The target was the bacterial ribonuclease VapC, with the sequence: MIILDTNVLSEFMRPKPAPVVLTWAAKYPATDLFTTAITEAEIFLGIELLSKGKRREGLLAAAEAMFAEDLAGRVLGFDSEAARVYSRIAAERRSLGKPISHAEAQIAAIARVRGAKLATRNVSDFVDCSLEIVDPWNEP

The starting binder was a nanobody: DVQLQASGGGSVQAGGSLRLSCVASQNISGFRLMGWYRQVPGSQRERVALIHREVTIYAGSVEGRFTISRDNAKNSIYLQMNNLKPEDSAVYYCRAGLLGSYWGQGTQVTVSS

Structure prediction before any mutation:
């Protein structure tokens, strides 16, 4: 199980995604690749903040199809077990003087509860979260 | 859910050309990652070509000879295979979906000397 962070999933929505990210994703069957409702919220928020027009409409239609079809059954929620793990991650990071954002701590908690890898470009944001981290841009 | 139908395989002499087609049962417009893979008996499937939006990627063994393309209006991708070699003989599979495991049925390509 690999959880895709917002920056990884958003790369596929760009006009010219990085080839290394495409070839990385192509190594896995769909049943291995997941995301979170936190990432879903971030993607749709980013679209809502765009100016009205054809670009916004196209991105909205693409994101709706991606979450309803390509990721059907593979969007993980933030449940009570993850909430307890979240509180520990956030408290530990705060005690180290390296606070983590709410969204990042929620994603990290979901990944830890599932024993999943986290795919992200922002490896440093997840340091000391007791996670296996994959960077699709820098993996051989 | 998504059905993929591959066609265009057959027998050809070395140096010849074939065009493979893969038709999807639903809309492939937008940012769906699609591609062609091939498999010889006793080996793993190998990636031949990928297409996603404006980006195409080829295996080194086919670069310059094979061209992947898509026609969103026909929900189709294509593999134009030129200057075919006996080493290109395999069952060819199409794949669709951003993170997808939608596979087409294979189409046999046989290249004779």
């Amino acid at each position: 199980m690999i959880i895709l962070d917002t920056n990884v999933l958003s790369e596929f929505m760009r006009p010219k995604p990085a080839p290394v990210v495409l070839t990385w994703a192509a190594k896995y069957p769909a049943t291995d690749l997941f995301t979170t409702a936190i990432t879903e919220a971030e993607i749709f928020l980013g679209i809502e903040l765009l100016s009205k027009g054809k670009r916004r409409e196209g991105l909205l239609a693409a994101a709706e199809a991606m979450f309803a079809e390509d990721l059907a059954g593979r969007v993980l929620g933030f449940d009570s077990e993850a909430a307890r793990v979240y509180s520990r991650i956030a408290a530990e990071r705060r005690s180290l003087g390296k606070p983590i954002s709410h969204a990042e701590a929620q994603i990290a908690a979901i990944a830890r509860v599932r024993g999943a890898k986290l795919a992200t470009r922002n490896v440093s944001d997840f340091v000391d979260c007791s996670l296996e981290i994959v960077d699709p841009w820098n993996e051989p | 859910d998504v059905q993929l139908q591959a066609s265009g395989g057959g027998s050809v002499q070395a140096g010849g050309s074939l065009r493979l087609s893969c038709v999807a049962s639903q809309n492939i417009s937008g940012f769906r990652l699609m591609g062609w893979y091939r498999q010889v008996p006793g080996s793993q499937r190998e990636r031949v070509a990928l297409i996603h939006r404006e980006v195409t990627i080829y295996a080194g063994s086919v670069e310059g000879r094979f061209t992947i393309s898509r026609d969103n209006a026909k929900n189709s991708i294509y593999l134009q295979m030129n200057n075919l070699k006996p080493e290109d003989s395999a069952v060819y599979y199409c794949r669709a979906g951003l993170l997808g495991s939608y596979w087409g049925q294979g189409t046999q390509v046989t290249v004779s000397s």

Numbering runs sequentially along each chain. The site comprised two stretches of the target: Leu9 to Ala30, where helices flank a proline-rich loop, and the helical segment from Ala62 to Leu71. The nanobody's CDR2 initially lay along that loop, with CDR3 against the helices. All structures and binding effects here are model predictions, and experiments might show otherwise.

## Round 1

The first mutations were His52→Asn and Arg53→Gly in CDR2, and Leu98→Gln in CDR3. His52 had hydrogen-bonded to the target's Phe12 backbone and Arg53 to its Met13 backbone, while Leu98 lay against target Phe12, Met66 and Asp70.

The variant scored above the start and became the parent sequence. Asn52 rested on target Pro17 and Leu22, Gly53 only grazed Pro15, and Gln98 lay along Ala62, Ala65 and Met66, with a backbone hydrogen bond to Asp70. The binder's Glu54 also gained a backbone bond to target Pro15. Both loops may have settled more comfortably, though no single mutation can be credited.

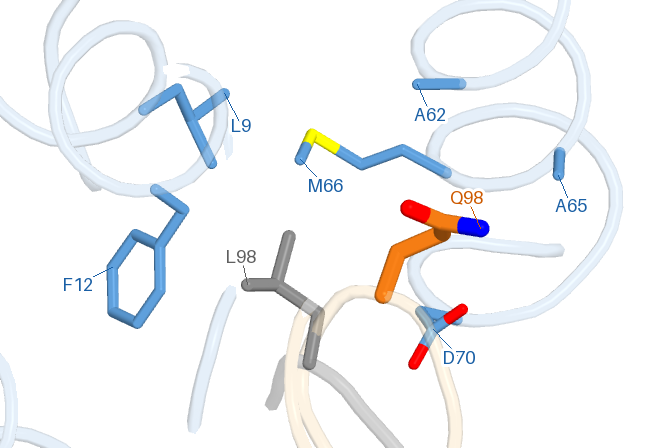
Leu98→Gln near target Ala62, Ala65, Met66 and Asp70, with the old side chain gray, the new one orange and target residues blue. Only one of the repeated predictions is pictured each time, with dashes for its possible hydrogen bonds; the text counts only contacts that most of the models share.

## Round 2

Leu50→Phe, Gly53→Val, Leu99→Arg and Ser101→Thr came together. Leu50 and Gly53 had made only glancing contact. Leu99 sat among target Leu9, Phe12, Met66 and Leu71, and Ser101 hydrogen-bonded to target Asp70.

This combination scored far below the parent sequence, with no reliable binding mode. A charged arginine in that hydrophobic pocket was the likeliest culprit.

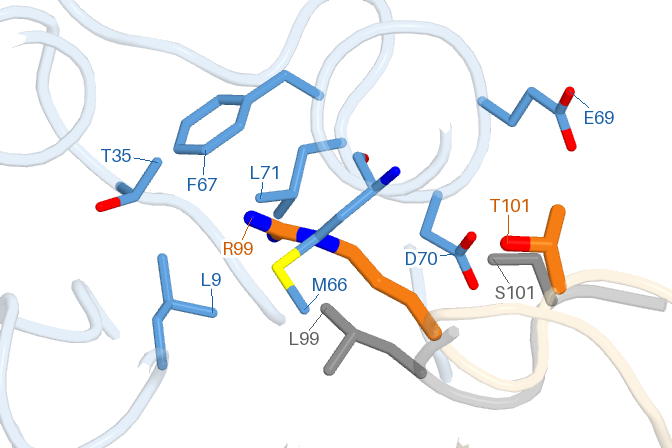
Leu99→Arg and Ser101→Thr, overlaid on the earlier pose, near target Leu9, Met66, Asp70 and Leu71.

## Round 3

CDR3 received Gln98→Tyr, Leu99→Ile, Ser101→Tyr and Tyr102→His. The first three old residues had hydrogen-bonded to target Asp70, and Tyr102 to target Glu69.

Binding was predicted to weaken greatly, and the model could not place the nanobody with confidence. The added aromatic rings may have crowded a loop that fitted closely around the target's Asp70.

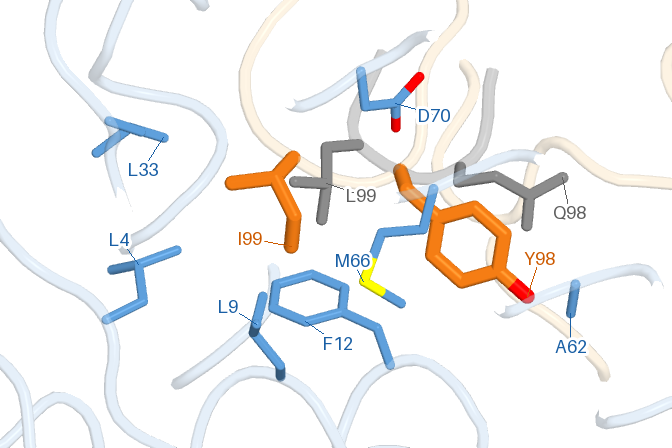
Leu99→Ile and Gln98→Tyr, with target Leu9, Phe12, Met66 and Asp70.

## Round 4

Glu54→Trp changed a CDR2 residue that paired backbones with target Pro15 and formed a salt bridge with target Lys16.

On its own, it scored far below the parent sequence and left the pose uncertain. Tryptophan cannot balance the lysine's charge, and its bulk probably suited this loop poorly.

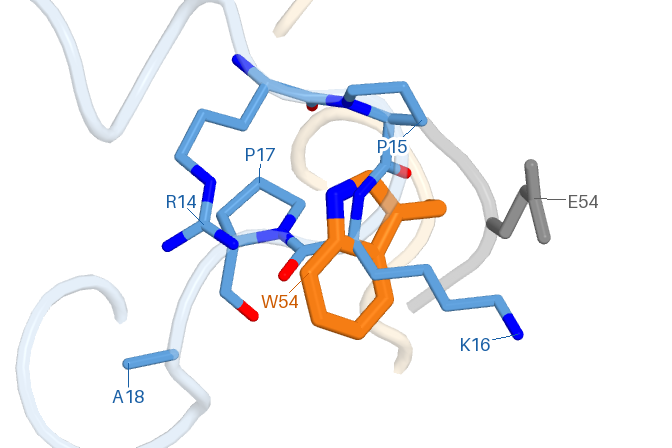
Glu54→Trp, overlaid on the earlier pose, beside target Pro15, Lys16 and Pro17.

## Round 5

Next came Val55→Ile, Gly97→Ala, Leu99→Val and Tyr102→Trp. Val55 had touched target Lys16, Pro17 and Leu22, and Gly97 had brushed Asp70. Leu99 occupied the hydrophobic pocket, and Tyr102 bonded to target Glu69.

The set was predicted to weaken binding sharply, and no dependable complex emerged. Valine may have underfilled the pocket, although the other mutations could have contributed.

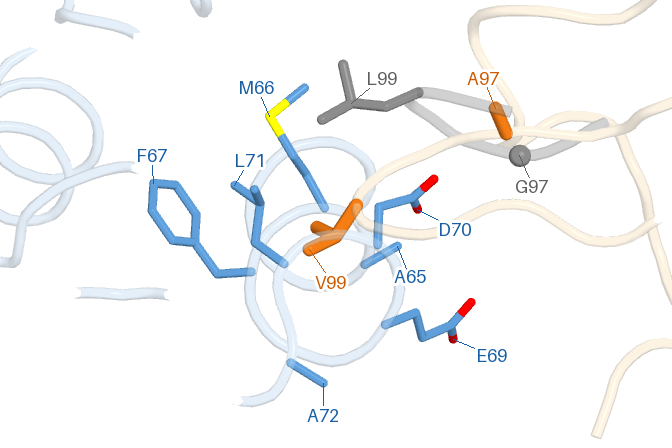
Leu99→Val and Gly97→Ala, overlaid on the earlier pose, near target Met66, Asp70 and Leu71.

## Round 6

Gly53→Tyr, Leu99→Phe, Ser101→Asp and Tyr102→Phe altered the residue skimming target Pro15, the pocket leucine, and the hydroxyl-bearing partners of target Asp70 and Glu69.

The result scored far below the parent sequence, without a trustworthy pose. Aspartate would bring negative charge to an acidic patch, and Phe102 lacks a hydroxyl to donate, so either could have hurt.

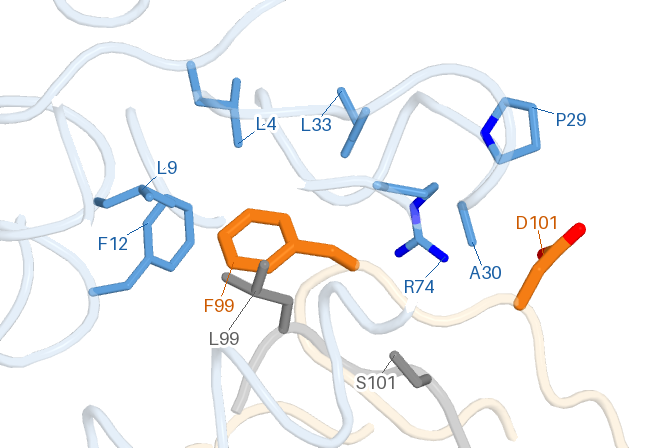
Leu99→Phe and Ser101→Asp, with target Leu4, Leu9, Phe12 and Arg74.

## Round 7

Leu50→Met replaced a CDR2 residue in marginal contact with target Leu22 and Ala26.

Conservative as it looked, it was predicted to weaken binding greatly, and the docking became uncertain. Such slight contacts did not explain so large a loss.

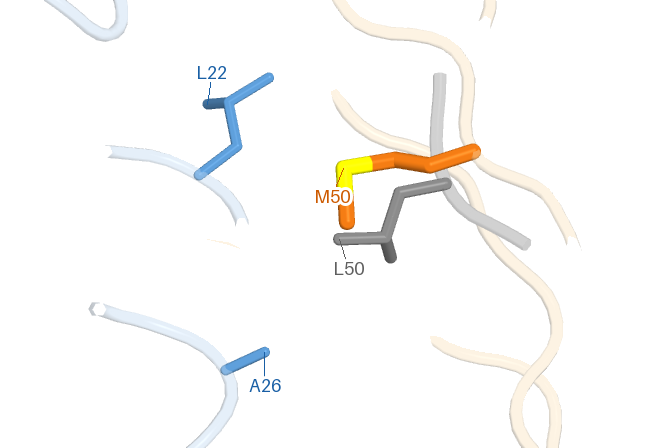
Leu50→Met beside target Leu22 and Ala26.

## Round 8

Asn52→Met lengthened the side chain resting on target Pro17 and Leu22.

The variant scored far below the parent sequence. Met52 still reached target Leu22 but lost Pro17, suggesting that a long, flexible, nonpolar chain fitted this spot less well than a compact amide.

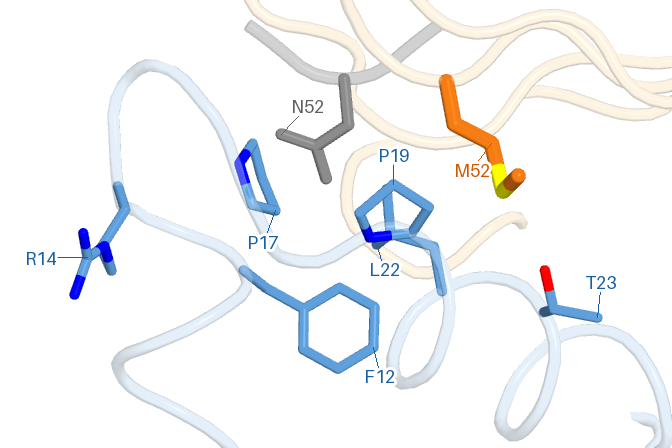
Asn52→Met near target Phe12, Pro17 and Leu22.

## Round 9

Tyr102→Asn shortened the CDR3 residue that hydrogen-bonded to target Glu69.

This was predicted to weaken binding. Asn102 made no lasting contact, presumably because it could not reach the glutamate. In CDR2, Glu54 also lost its packing against target Pro15, and Val55 against target Leu22.

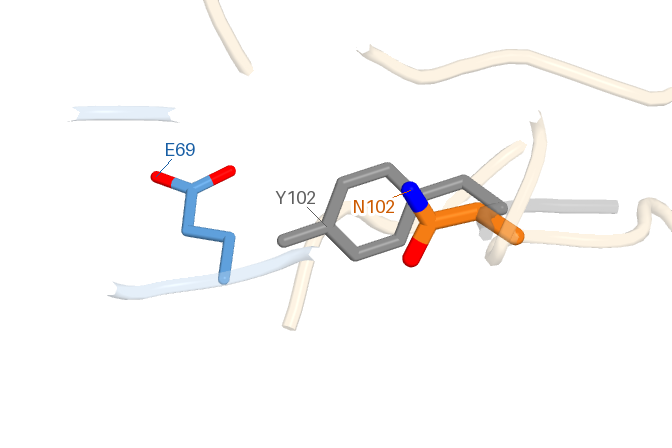
Tyr102→Asn with target Glu69.

## Round 10

Val55→Thr swapped a methyl for a hydroxyl on the residue touching target Lys16, Pro17 and Leu22.

It scored above the parent sequence and took its place. Thr55 hydrogen-bonded to the target's Pro17 backbone while contacting Pro17, Pro19 and Leu22, and the binder's Asn52 gained a bond to the target's Phe12 backbone. Threonine probably suited the site by keeping valine's shape while satisfying an exposed carbonyl.

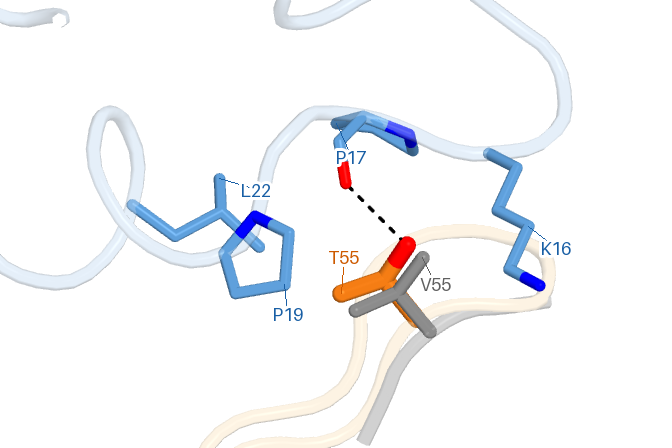
Val55→Thr among target Lys16, Pro17, Pro19 and Leu22.

## Round 11

Gly53→Ala, Ile57→Tyr and Leu99→Phe each added bulk. Gly53 had lain near target Pro15, Ile57 against target Pro19, Leu22 and Thr23, and Leu99 in its pocket.

Together they scored far below the parent sequence, with no credible pose. Either ring might have been too large for the space available.

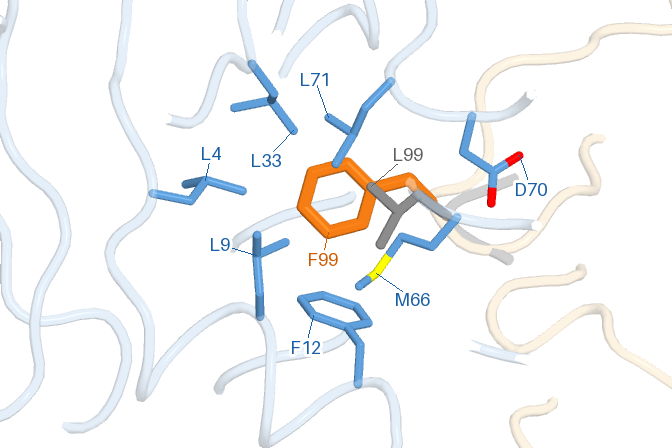
Leu99→Phe with target Leu9, Phe12, Met66 and Leu71.

## Round 12

Arg32→Ile was combined with Thr55→Val, Leu99→His and Ser101→Glu. Arg32, in CDR1, had hydrogen-bonded to the target backbone at Phe12 and Arg14. Thr55 bonded to target Pro17, Leu99 filled the pocket, and Ser101 bonded to target Asp70.

Predicted binding weakened steeply, and the nanobody's placement was unreliable. Losing hydrogen-bond donors, making the pocket residue polar and setting an acid beside the target's Asp70 were all plausible causes.

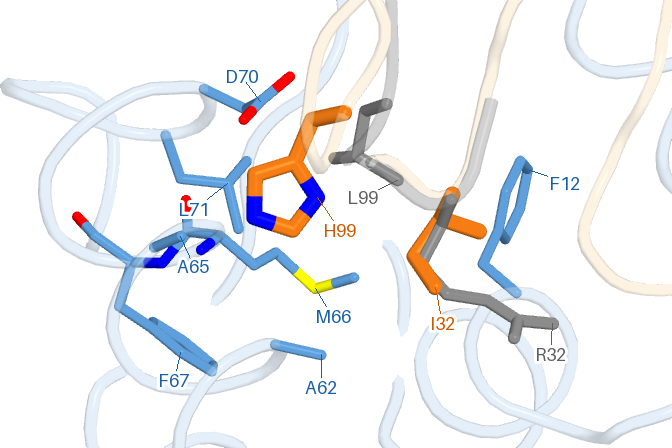
Leu99→His and Arg32→Ile, overlaid on the earlier pose, near target Phe12, Met66 and Leu71.

## Round 13

Gly30→Arg put a side chain on a CDR1 position that had no persistent contact with the target.

The mutation was predicted to strengthen binding and was carried forward. Arg30 formed a salt bridge with target Glu69, and the binder's Tyr102 now also leaned against that glutamate. A long cationic side chain seemed to supply a charge partner without displacing the tyrosine.

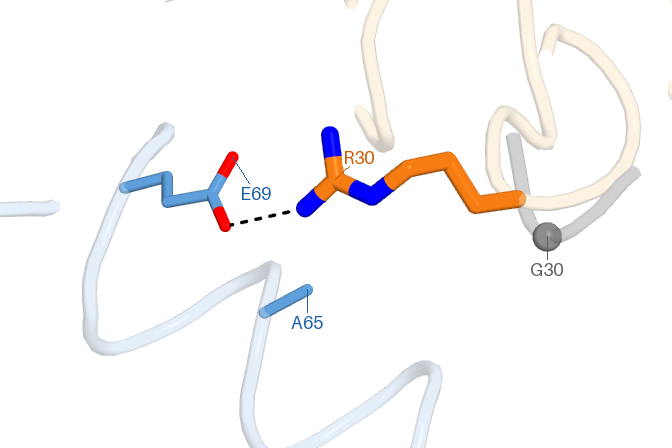
Gly30→Arg near target Ala65 and Glu69.

## Round 14

Ile28→Leu, Phe31→Leu and Met34→Val changed CDR1 residues with no steady hold on the target. They came with Ile57→Val, whose isoleucine had touched target Pro19, Leu22 and Thr23.

This variant scored above the parent sequence and replaced it. The new CDR1 residues still made no stable contact, Val57 kept target Pro19 and Thr23 but lost Leu22, and framework Arg47 regained contact with target Thr23. The contacts did not clearly explain the gain, which may have come from packing within the nanobody.

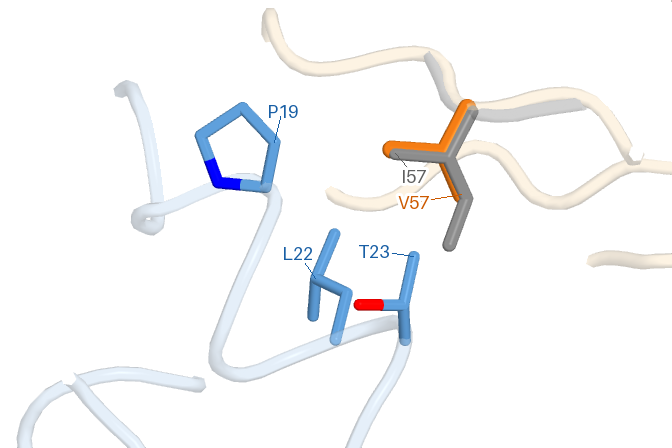
Ile57→Val beside target Pro19, Leu22 and Thr23.

## Round 15

The mutations were Arg30→His, Asn52→Phe, Gly100→Ala and Ser101→Gly. Arg30 had paired with target Glu69, Asn52 had bonded to the target's Phe12 backbone, and Gly100 and Ser101 to target Asp70.

They were predicted to weaken binding markedly, leaving the complex ill-defined. Giving up the salt bridge, the amide and the serine hydroxyl at once probably removed too much polar anchoring.

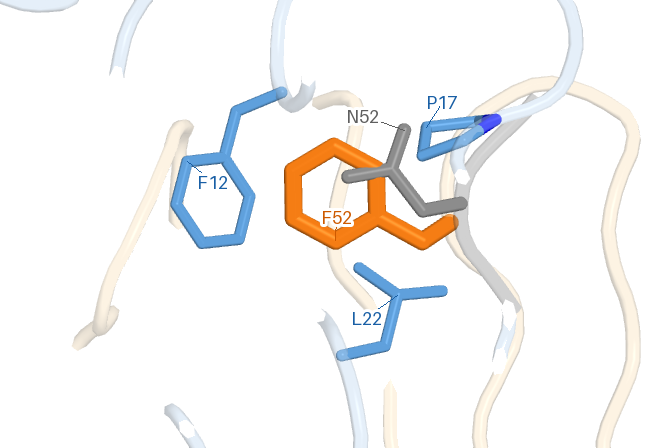
Asn52→Phe near target Phe12, Pro17 and Leu22.

## Round 16

Arg32→Tyr, Asn52→Phe, Glu54→Val and Gln98→Ile made the binding face more hydrophobic. The first three old residues had bonded to the target backbone between Phe12 and Pro15, and Gln98 lay along target Ala65, Met66 and Asp70.

The design scored far below the parent sequence and could not be docked convincingly. The target's exposed carbonyls may have been left without suitable partners.

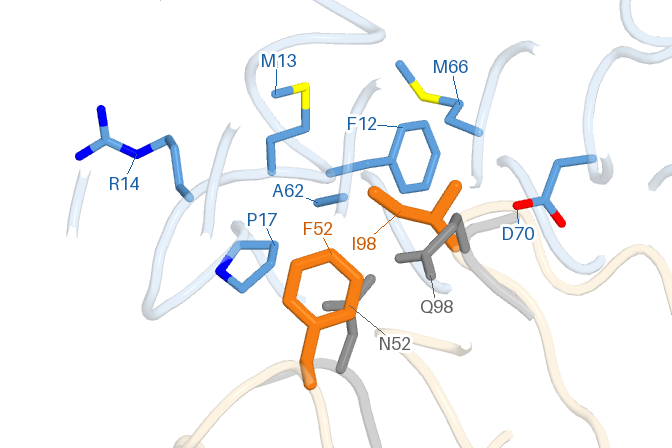
Gln98→Ile and Asn52→Phe, with target Phe12, Pro17, Met66 and Asp70.

## Round 17

Arg32→Glu, Leu50→Ile and Gly100→Gln changed the donor to the target's Phe12 and Arg14 backbone, the leucine grazing target Leu22 and Ala26, and the glycine bonded to target Asp70.

A large weakening of binding was predicted, with no secure pose. Glutamate cannot replace arginine as a donor to carbonyls, which may account for part of the loss.

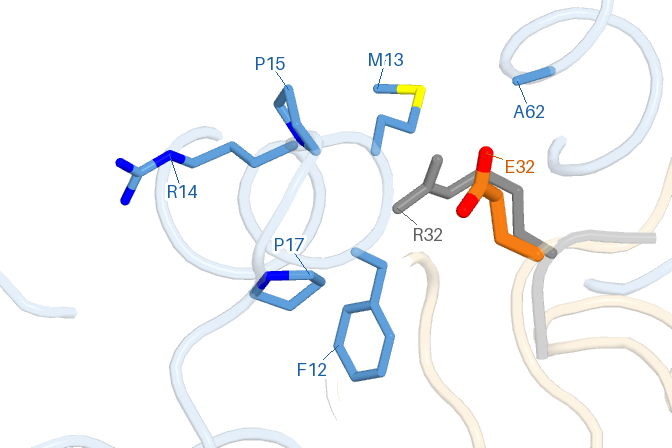
Arg32→Glu, overlaid on the earlier pose, near target Phe12, Met13 and Arg14.

## What the predictions favored

The best design came from round 14 and carried the mutations of rounds 1, 10, 13 and 14. It scored far above the start, with a confidently modelled interface: DVQLQASGGGSVQAGGSLRLSCVASQNLSRLRLVGWYRQVPGSQRERVALINGETTVYAGSVEGRFTISRDNAKNSIYLQMNNLKPEDSAVYYCRAGQLGSYWGQGTQVTVSS

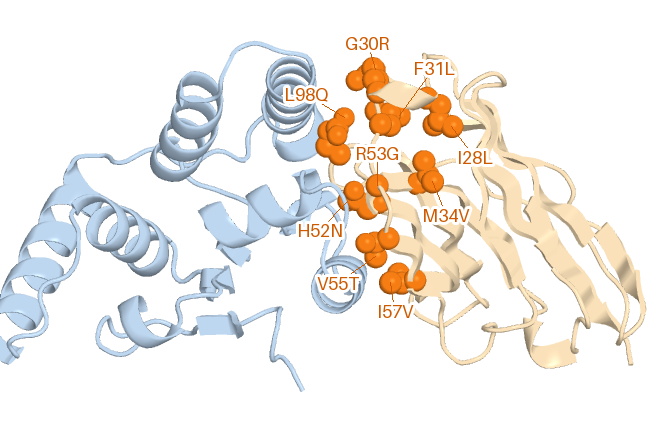
The final complex, with the target pale blue, the binder pale orange and side chains differing from the start as orange spheres.

Along the target's Phe12 to Pro19 stretch, the predictions favored polar partners for exposed backbone: the binder's Arg32, a compact Asn52, Glu54 beside target Lys16, and the small hydroxyl of Thr55. Binder Val57 and Arg47 covered the neighboring helix around target Thr23.

On the other side, binder Leu99 filled the pocket of target Leu9, Phe12, Met66 and Leu71. Every variant replacing it scored far below its parent sequence, though it was never mutated alone. The target's acidic patch favored donors and positive charge, with the binder's backbone from Gln98 to Ser101 and the serine hydroxyl engaging Asp70, and binder Arg30 and Tyr102 reaching Glu69.

Single mutations argued against methionine at binder positions 50 and 52, tryptophan at 54 and a short side chain at 102. Less certainly, since the evidence came from combinations, the predictions disfavored replacing Arg32 or Leu99, enlarging Gly53 or Gly100, and placing an acid at position 101.